# A nanobody against a GST N-terminal domain

Let's begin with a phenylalanine. It sits in a loop of our target, between an isoleucine and a threonine, and its ring is a distinctive feature of the site we'll be visiting. The target is a GST N-terminal domain-containing protein from Pseudomonadota, and our sequence may cover just one domain of it.

Here is the target: MDRAAGRTAMKLYMHPASTTCRSVMQFIAEEKLDVEMVNVNIFTGEHYGDAYTRLNPNRLIPLLEDGDFRLTESASILRYLAEKTGSHAYPADPRARARVNERLD

And here is the starting nanobody, 122 residues long: QVQLQESGGGLVQAGGSLRLSCAASGTTVSDNNMGWYRQAPGKEREFVATIIRDGMTFYADSVKGRFTISRDNAKNTVYLQMNSLKPEDTAVYYCAVLDIHFDLLDVDPDYWGQGTQVTVSS

Modelled complex:
């Protein structure tokens, strides 16, 4: 039994109180994307550990992990997820896409 | 000048309850992220609970389900209701004003109270 393709499901490192994380979290929920939410516990100091620092040297959220690919910035993450999943929220029509980009930037 | 004054500590038997108060002056509790920390003898000060500006609350795993942070904006006071107390909860409890940058993963306590002792006997 091999679930390797499904086992490379994306992860989003986030905190629910972060407003920049919320836009990505909302998109994931609305589009029902298979993305694991990983809450970064900033109050106990675990986010300063060597393993997390190697993963996210700039220590920013949101951080998307897709296999060995890592992406920060909420707008960039939104564009990536929409393109990867074929979402109509990021349309191919140049004028409609331009309006979406205007809102994200 | 920001001042925070804790009260309500004391001696209580295991399983008991206490309510701590943190009266603030020189700042408004509803305009700030407010928190409770504690320090047991020989240990570092550790996070207990926070209520952030928009009213969301977060707790250390060790107290989740037993402690509740709240605020009364009219009294400019933050509370920590502590139920089902254990000897391990014995510590000096400090109120703090927190500068939190969630996107930068950074928590910086800017102001501290003087602390109130909580002692839980077995």
């Amino acid at each position: 039994m091999d679930r390797a393709a499904g086992r490379t499901a994306m992860k989003l490192y986030m905190h629910p109180a972060s407003t920049t994380c919320r836009s990505v979290m909302q998109f994931i929920a609305e589009e029902k994307l298979d993305v694991e939410m990983v809450n970064v516990n900033i109050f106990t100091g675990e986010h300063y550990g060597d393993a997390y620092t190697r993963l996210n040297p700039n220590r920013l959220i949101p951080l998307l992990e897709d296999g060995d690919f890592r992406l920060t910035e909420s707008a960039s993450i939104l564009r990536y997820l929409a393109e990867k999943t074929g979402s109509h929220a990021y349309p191919a029509d140049p004028r409609a896409r331009a309006r979406v980009n205007e809102r994200l930037d | 000048q920001v001042q925070l004054q804790e009260s309500g500590g004391g001696l209580v038997q295991a399983g008991g309850s206490l309510r701590l108060s943190c009266a603030a002056s020189g700042t408004t509790v509803s305009d700030n992220n407010m928190g409770w920390y504690r320090q047991a003898p020989g240990k570092e000060r550790e996070f207990v609970a926070t209520i952030i500006r928009d009213g969301m609350t977060f707790y250390a795993d060790s107290v989740k389900g037993r402690f509740t942070i709240s605020r009364d904006n009219a009294k400019n006071t933050v509370y920590l209701q502590m139920n089902s107390l254990k000897p391990e909860d014995t510590a000096v409890y400090y109120c703090a004003v927190l500068d939190i940058h969630f996107d930068l993963l950074d928590v910086d306590p800017d102001y501290w109270g003087q602390g109130t002792q909580v002692t839980v006997s077995s």

Every structure and outcome here was computed, not measured. Residues are numbered sequentially along each chain, without an antibody numbering scheme. Each variant was made from, and compared with, the best design so far, which we'll call the parent. The starting design could not be placed on the target with confidence.

## 1. L104N and D106R

In the prediction, L104N and D106R, both in CDR3, rendered the binder stickier toward the target. A pose emerged in which N104 grazed the target's Y48 and L60, while R106 found no lasting partner. Such faint contacts hardly explain the gain, but both mutations went forward.

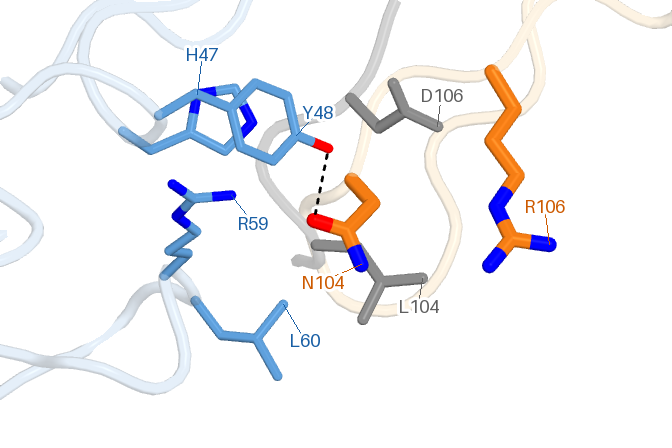
L104N and D106R near the target's H47, Y48, R59 and L60, with old side chains gray, new ones orange and target residues blue. Only one of the repeated predictions is pictured each time, with dashes for its possible hydrogen bonds; a bond that most other predictions lack is treated as absent in the text.

## 2. T50L and D54S

With T50L and D54S made in CDR2, predicted binding was far poorer. In the parent, T50 rested against the target's F43, and D54 formed a salt bridge with its R22. The variant had no reliable pose. Leucine may have crowded the ring, and serine lacks the charge for that bridge. We can't separate the two effects.

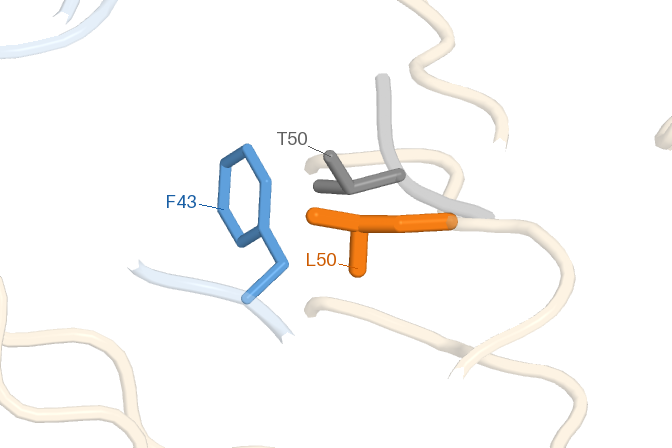
T50L beside the target's F43.

## 3. D54G, D103S and L105G

D54G in CDR2, with D103S and L105G in CDR3, pushed modelled binding downward. The binder's placement became uncertain. D103 had held no regular contact, but the glycines removed the acid facing the target's R22 and a leucine that brushed its I42, H47 and Y48. They may also have loosened both loops.

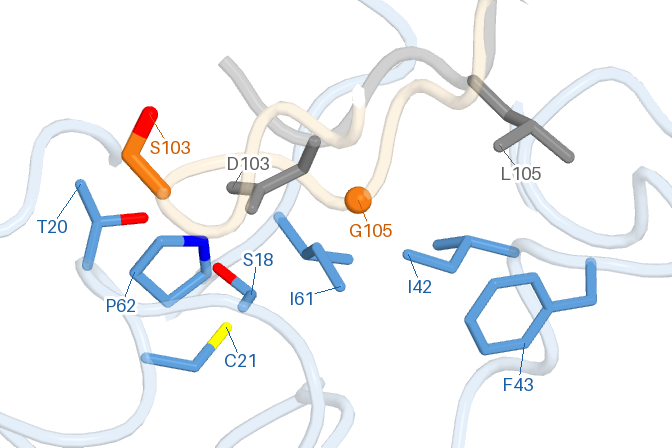
L105G and D103S laid onto the parent's pose, near the target's S18, T20, I42, F43 and I61.

## 4. I52R and D54E

The CDR2 variant with I52R and D54E was predicted to be strongly affinity-lowering. I52 had leaned on the target's A17, and no dependable pose remained. Glutamate kept the charge that had paired with the target's R22, so perhaps its extra length mattered, or perhaps a long, charged arginine suited the small alanine poorly.

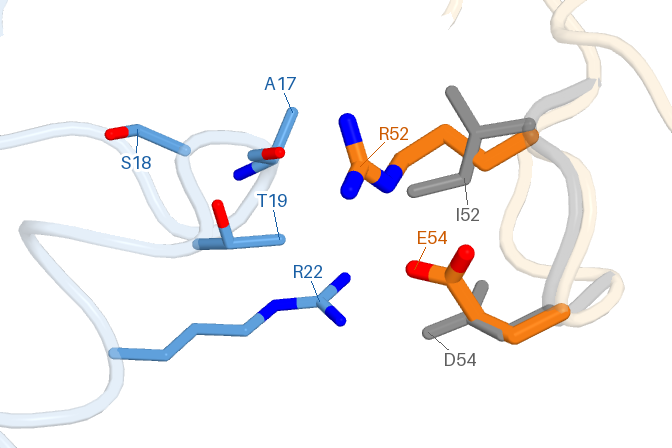
I52R and D54E laid onto the parent's pose, near the target's A17, S18, T19 and R22.

## 5. T50W, N104G and L105W

Next came T50W in CDR2, with N104G and L105W in CDR3, and computed binding went sharply down. The parent's T50 lay against the target's F43, while N104 and L105 skimmed the area around its Y48. The variant failed to settle anywhere, possibly because one or both tryptophans were too bulky.

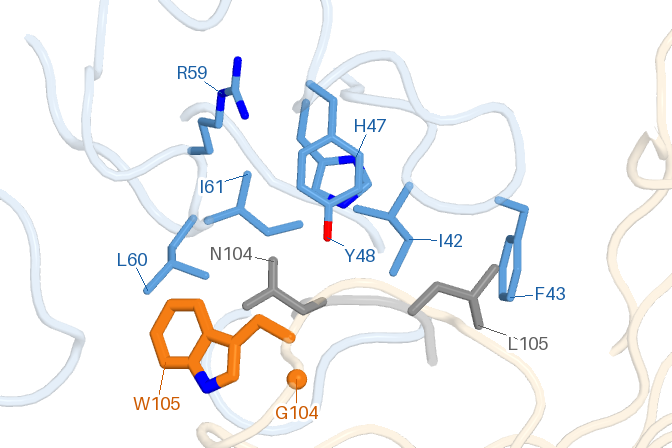
L105W and N104G laid onto the parent's pose, near the target's I42, H47, Y48 and L60.

## 6. I100F and D103A

In silico, I100F and D103A in CDR3 left affinity far below the parent's. No trustworthy pose survived. I100 had pressed against the target's F43, whereas D103 had no consistent partner. Aromatic rings often pair well, but a rigid phenylalanine may not have fitted here, and the alanine could have contributed too.

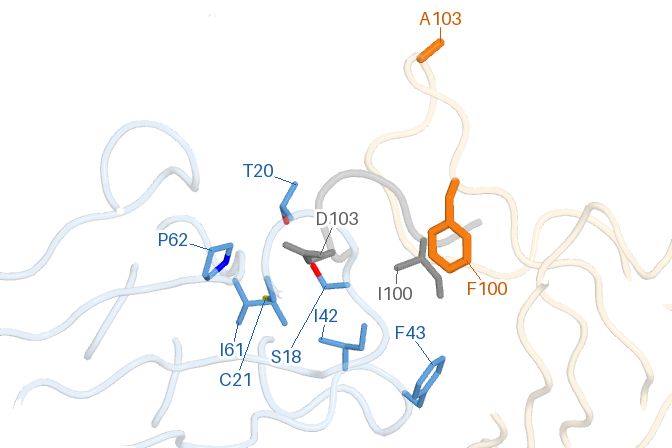
I100F and D103A laid onto the parent's pose, near the target's S18, T20, I42 and F43.

## 7. L98M and D103Y

L98M and D103Y, again in CDR3, made the modelled binder much less sticky. Neither original residue had reliably touched the target, yet the pose was lost. The contacts don't explain this, though a change in loop shape might.

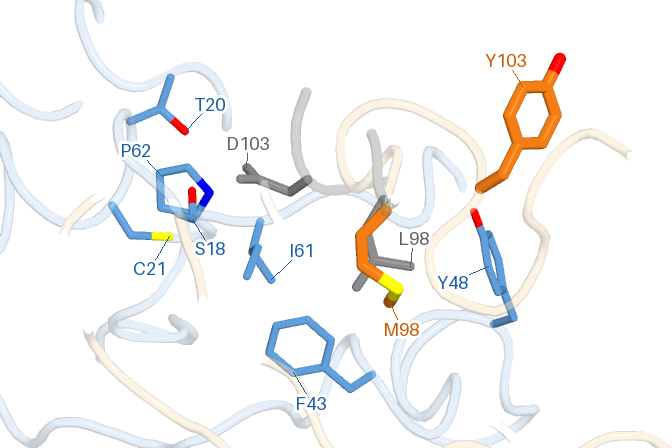
D103Y and L98M laid onto the parent's pose, near the target's S18, T20, F43 and Y48.

## 8. F58L and F102A

With F58L in CDR2 and F102A in CDR3, binding was expected to be much weaker. The binder's F58 had spread across the target's H15, P16, A17 and F43, while F102 had no stable contact. The variant couldn't be placed convincingly. Leucine plausibly covered that patch less well than a flat ring, although a second ring disappeared at the same time.

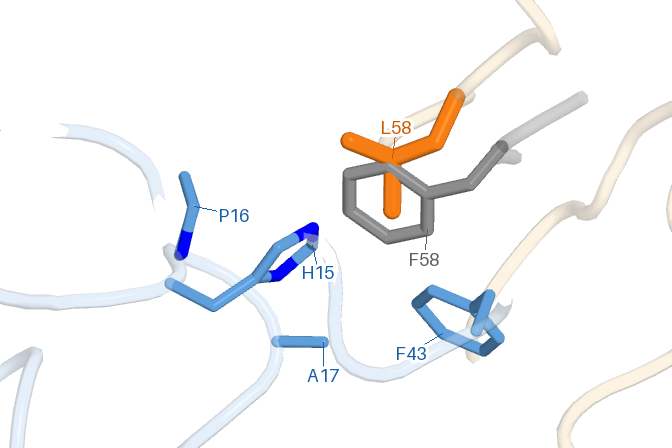
F58L beside the target's H15, P16, A17 and F43.

## 9. F102Y, N104L and L105H

F102Y, N104L and L105H, all in CDR3, pushed predicted binding upward. Look at position 105, where leucine had only brushed the surface. Histidine hydrogen-bonded to the target's S18 and T20 and to the backbone of I61, and nestled against I42, H47, L60 and I61. Its own backbone bonded to the target's H47 and Y48. A ring with polar nitrogens seems well suited to this mix of hydroxyls and greasy side chains.

Y102 now lay against the target's A17 and T19, while the restored L104 still just grazed Y48 and L60. The gain came even though D54 lost its salt bridge and the binder's D61 approached the target's like-charged E46. No mutation can take sole credit, and this variant became the parent.

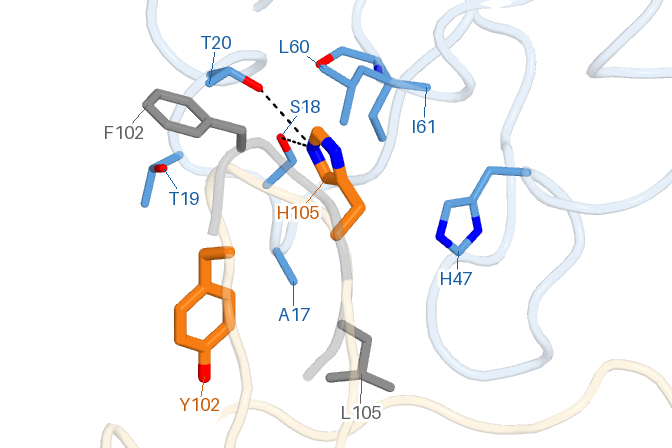
L105H and F102Y among the target's A17, S18, T19, T20, H47, L60 and I61.

## 10. I100V and D108R

The CDR3 pair I100V and D108R was computed to be affinity-enhancing. The smaller valine still met the target's F43, and position 108 stayed without a firm partner. Elsewhere, the binder's I52 reached F43, Y102 gained a backbone-to-backbone hydrogen bond with the target's T19, and D61 moved clear of E46. That suggests a subtle reseating, and both mutations were kept.

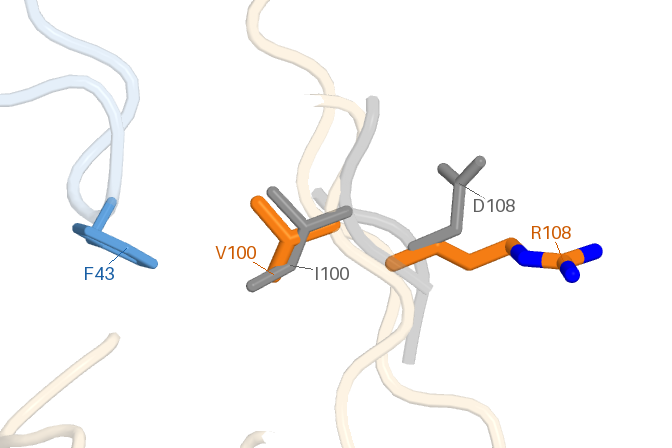
I100V and D108R, with the target's F43.

## 11. T50V, F58W and Y59M

For T50V, F58W and Y59M in CDR2, modelled binding fell steeply. All three positions had been engaged: T50 with the target's F43, F58 with its H15 to A17 stretch and F43, and Y59 through a backbone hydrogen bond to its N41. No credible pose remained. Valine is about threonine's size but lacks the hydroxyl, which might have mattered, as might either ring change.

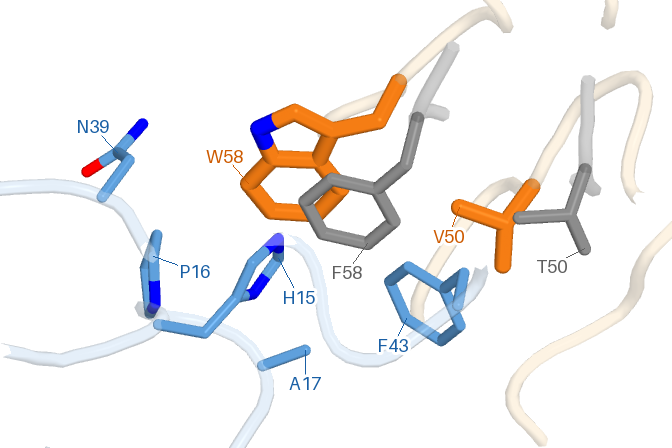
F58W and T50V near the target's H15, P16, A17, N39 and F43.

## 12. Y102E and R106Y

In silico, Y102E and R106Y in CDR3 brought a large decline in affinity. Y102 had covered the target's A17 and T19 and bonded to T19's backbone, whereas glutamate merely skimmed A17, S18 and T19. Position 106 grazed the target's Y48 either way.

The binder's L104 gained contact with H15, A17 and S18, but H105 lost its bonds to S18 and T20, and Y59 its bond to N41. Trading a ring for a charge may have unseated the loop.

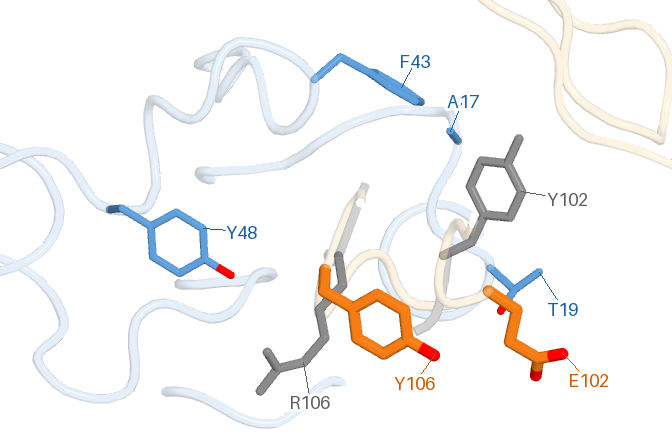
Y102E and R106Y near the target's A17, T19, F43 and Y48.

## 13. F58Y and H105P

F58Y in CDR2 and H105P in CDR3 rendered the binder far less sticky in the model. The pose became unreliable. Proline has neither histidine's polar ring nor a backbone NH, so it probably couldn't sustain the bonds around the target's S18, T20, H47 and Y48. Tyrosine's added hydroxyl, over the patch formed by P16 and F43, remains a suspect too.

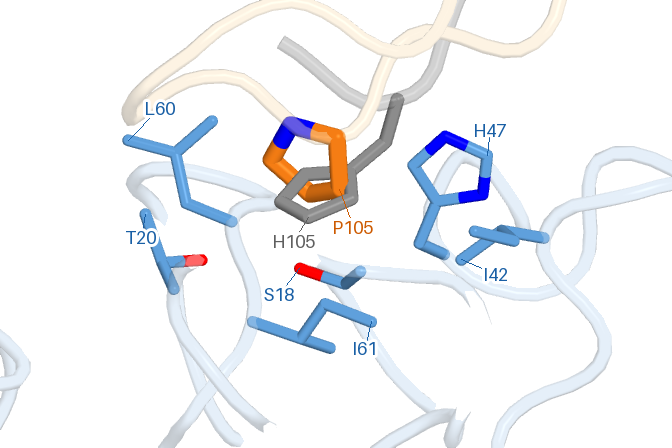
H105P among the target's S18, T20, I42, H47, L60 and I61.

## 14. N33D and Y59F

With N33D in CDR1 and Y59F in CDR2, predicted binding was better. Position 33 had no persistent contact before or after. F59 kept the bond to the target's N41, which uses the backbone and needs no hydroxyl, while the binder's I52 slipped off F43. The contacts leave this gain unexplained, and both mutations were carried forward.

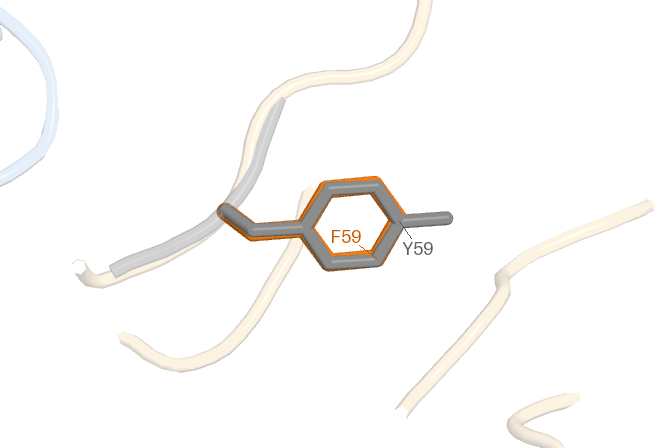
Y59F, with no target residue close enough to be drawn.

## 15. H105S and V107L

H105S and V107L in CDR3 drove computed binding far downward. Of histidine's network, serine kept only the backbone bond to the target's Y48, presumably being too short for the rest. L107 lost the contact valine had made with the target's F43.

The pose shifted, breaking the bonds from the binder's F59 to N41 and Y102 to T19. New contacts didn't compensate: the binder's Y37 bonded to F43's backbone, I52 met A17, and D54 regained its salt bridge with R22.

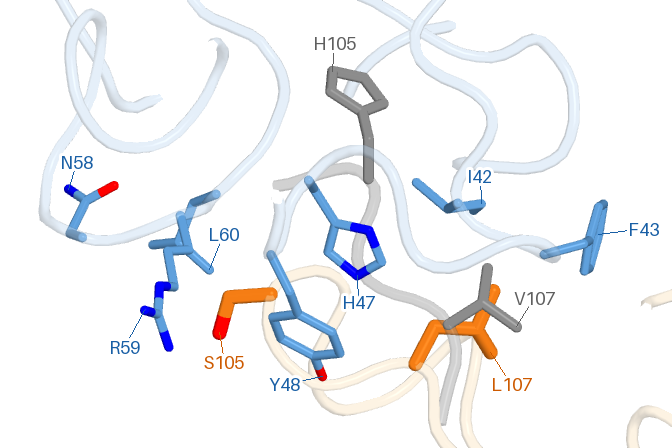
H105S and V107L, with the parent laid onto the variant's pose, near the target's I42, F43, H47, Y48 and L60.

## 16. F58W and D103S

F58W in CDR2 with D103S in CDR3 was predicted to be roughly affinity-preserving. Tryptophan covered the target's H15, P16, A17 and F43, as phenylalanine had, and position 103 still lightly touched its T19, T20 and L60. This hints that T50V or Y59M was the trouble in variant 11, although the parent differed. Neither mutation was adopted.

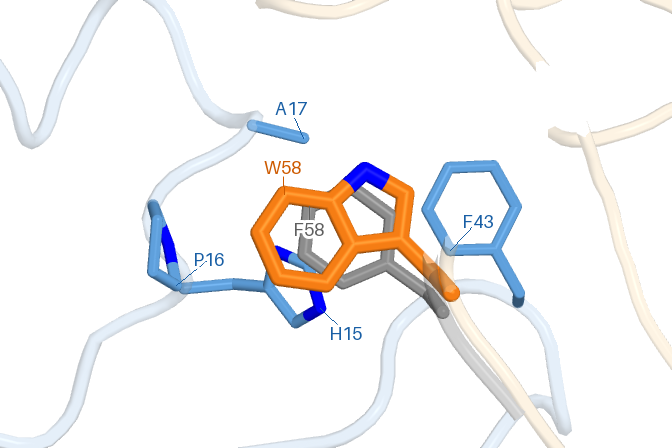
F58W beside the target's H15, P16, A17 and F43.

## What this target wants

The best design was variant 14, carrying N33D, Y59F, I100V, F102Y, L105H, D106R and D108R. Its predicted binding was far better than the start's, with moderate confidence in the interface.

Here is its sequence: QVQLQESGGGLVQAGGSLRLSCAASGTTVSDNDMGWYRQAPGKEREFVATIIRDGMTFFADSVKGRFTISRDNAKNTVYLQMNSLKPEDTAVYYCAVLDVHYDLHRVRPDYWGQGTQVTVSS

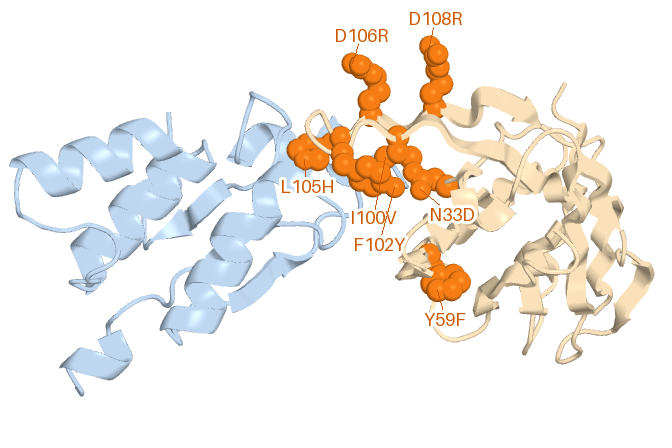
The whole final complex, with the target pale blue, the binder pale orange and side chains that differ from the start as orange spheres.

So, back to our phenylalanine. The predictions favored surrounding the target's F43 with the binder's framework F47, an aromatic ring at 58, and compact side chains at T50, V100 and V107. Phenylalanine or tryptophan at 58 also covered the target's H15 to A17.

They favored histidine at binder position 105, bonding to the target's S18 and T20 while lying against I42, H47, L60 and I61. Tyrosine at 102 covered the target's A17, and the backbones of 102 and 59 bonded to its T19 and N41. The salt bridge to R22 appeared dispensable.

Remembering that mutations always came in groups, the predictions argued against larger side chains at 50, 100 or 107, against losing the ring at 58 or 102, and against giving up H105.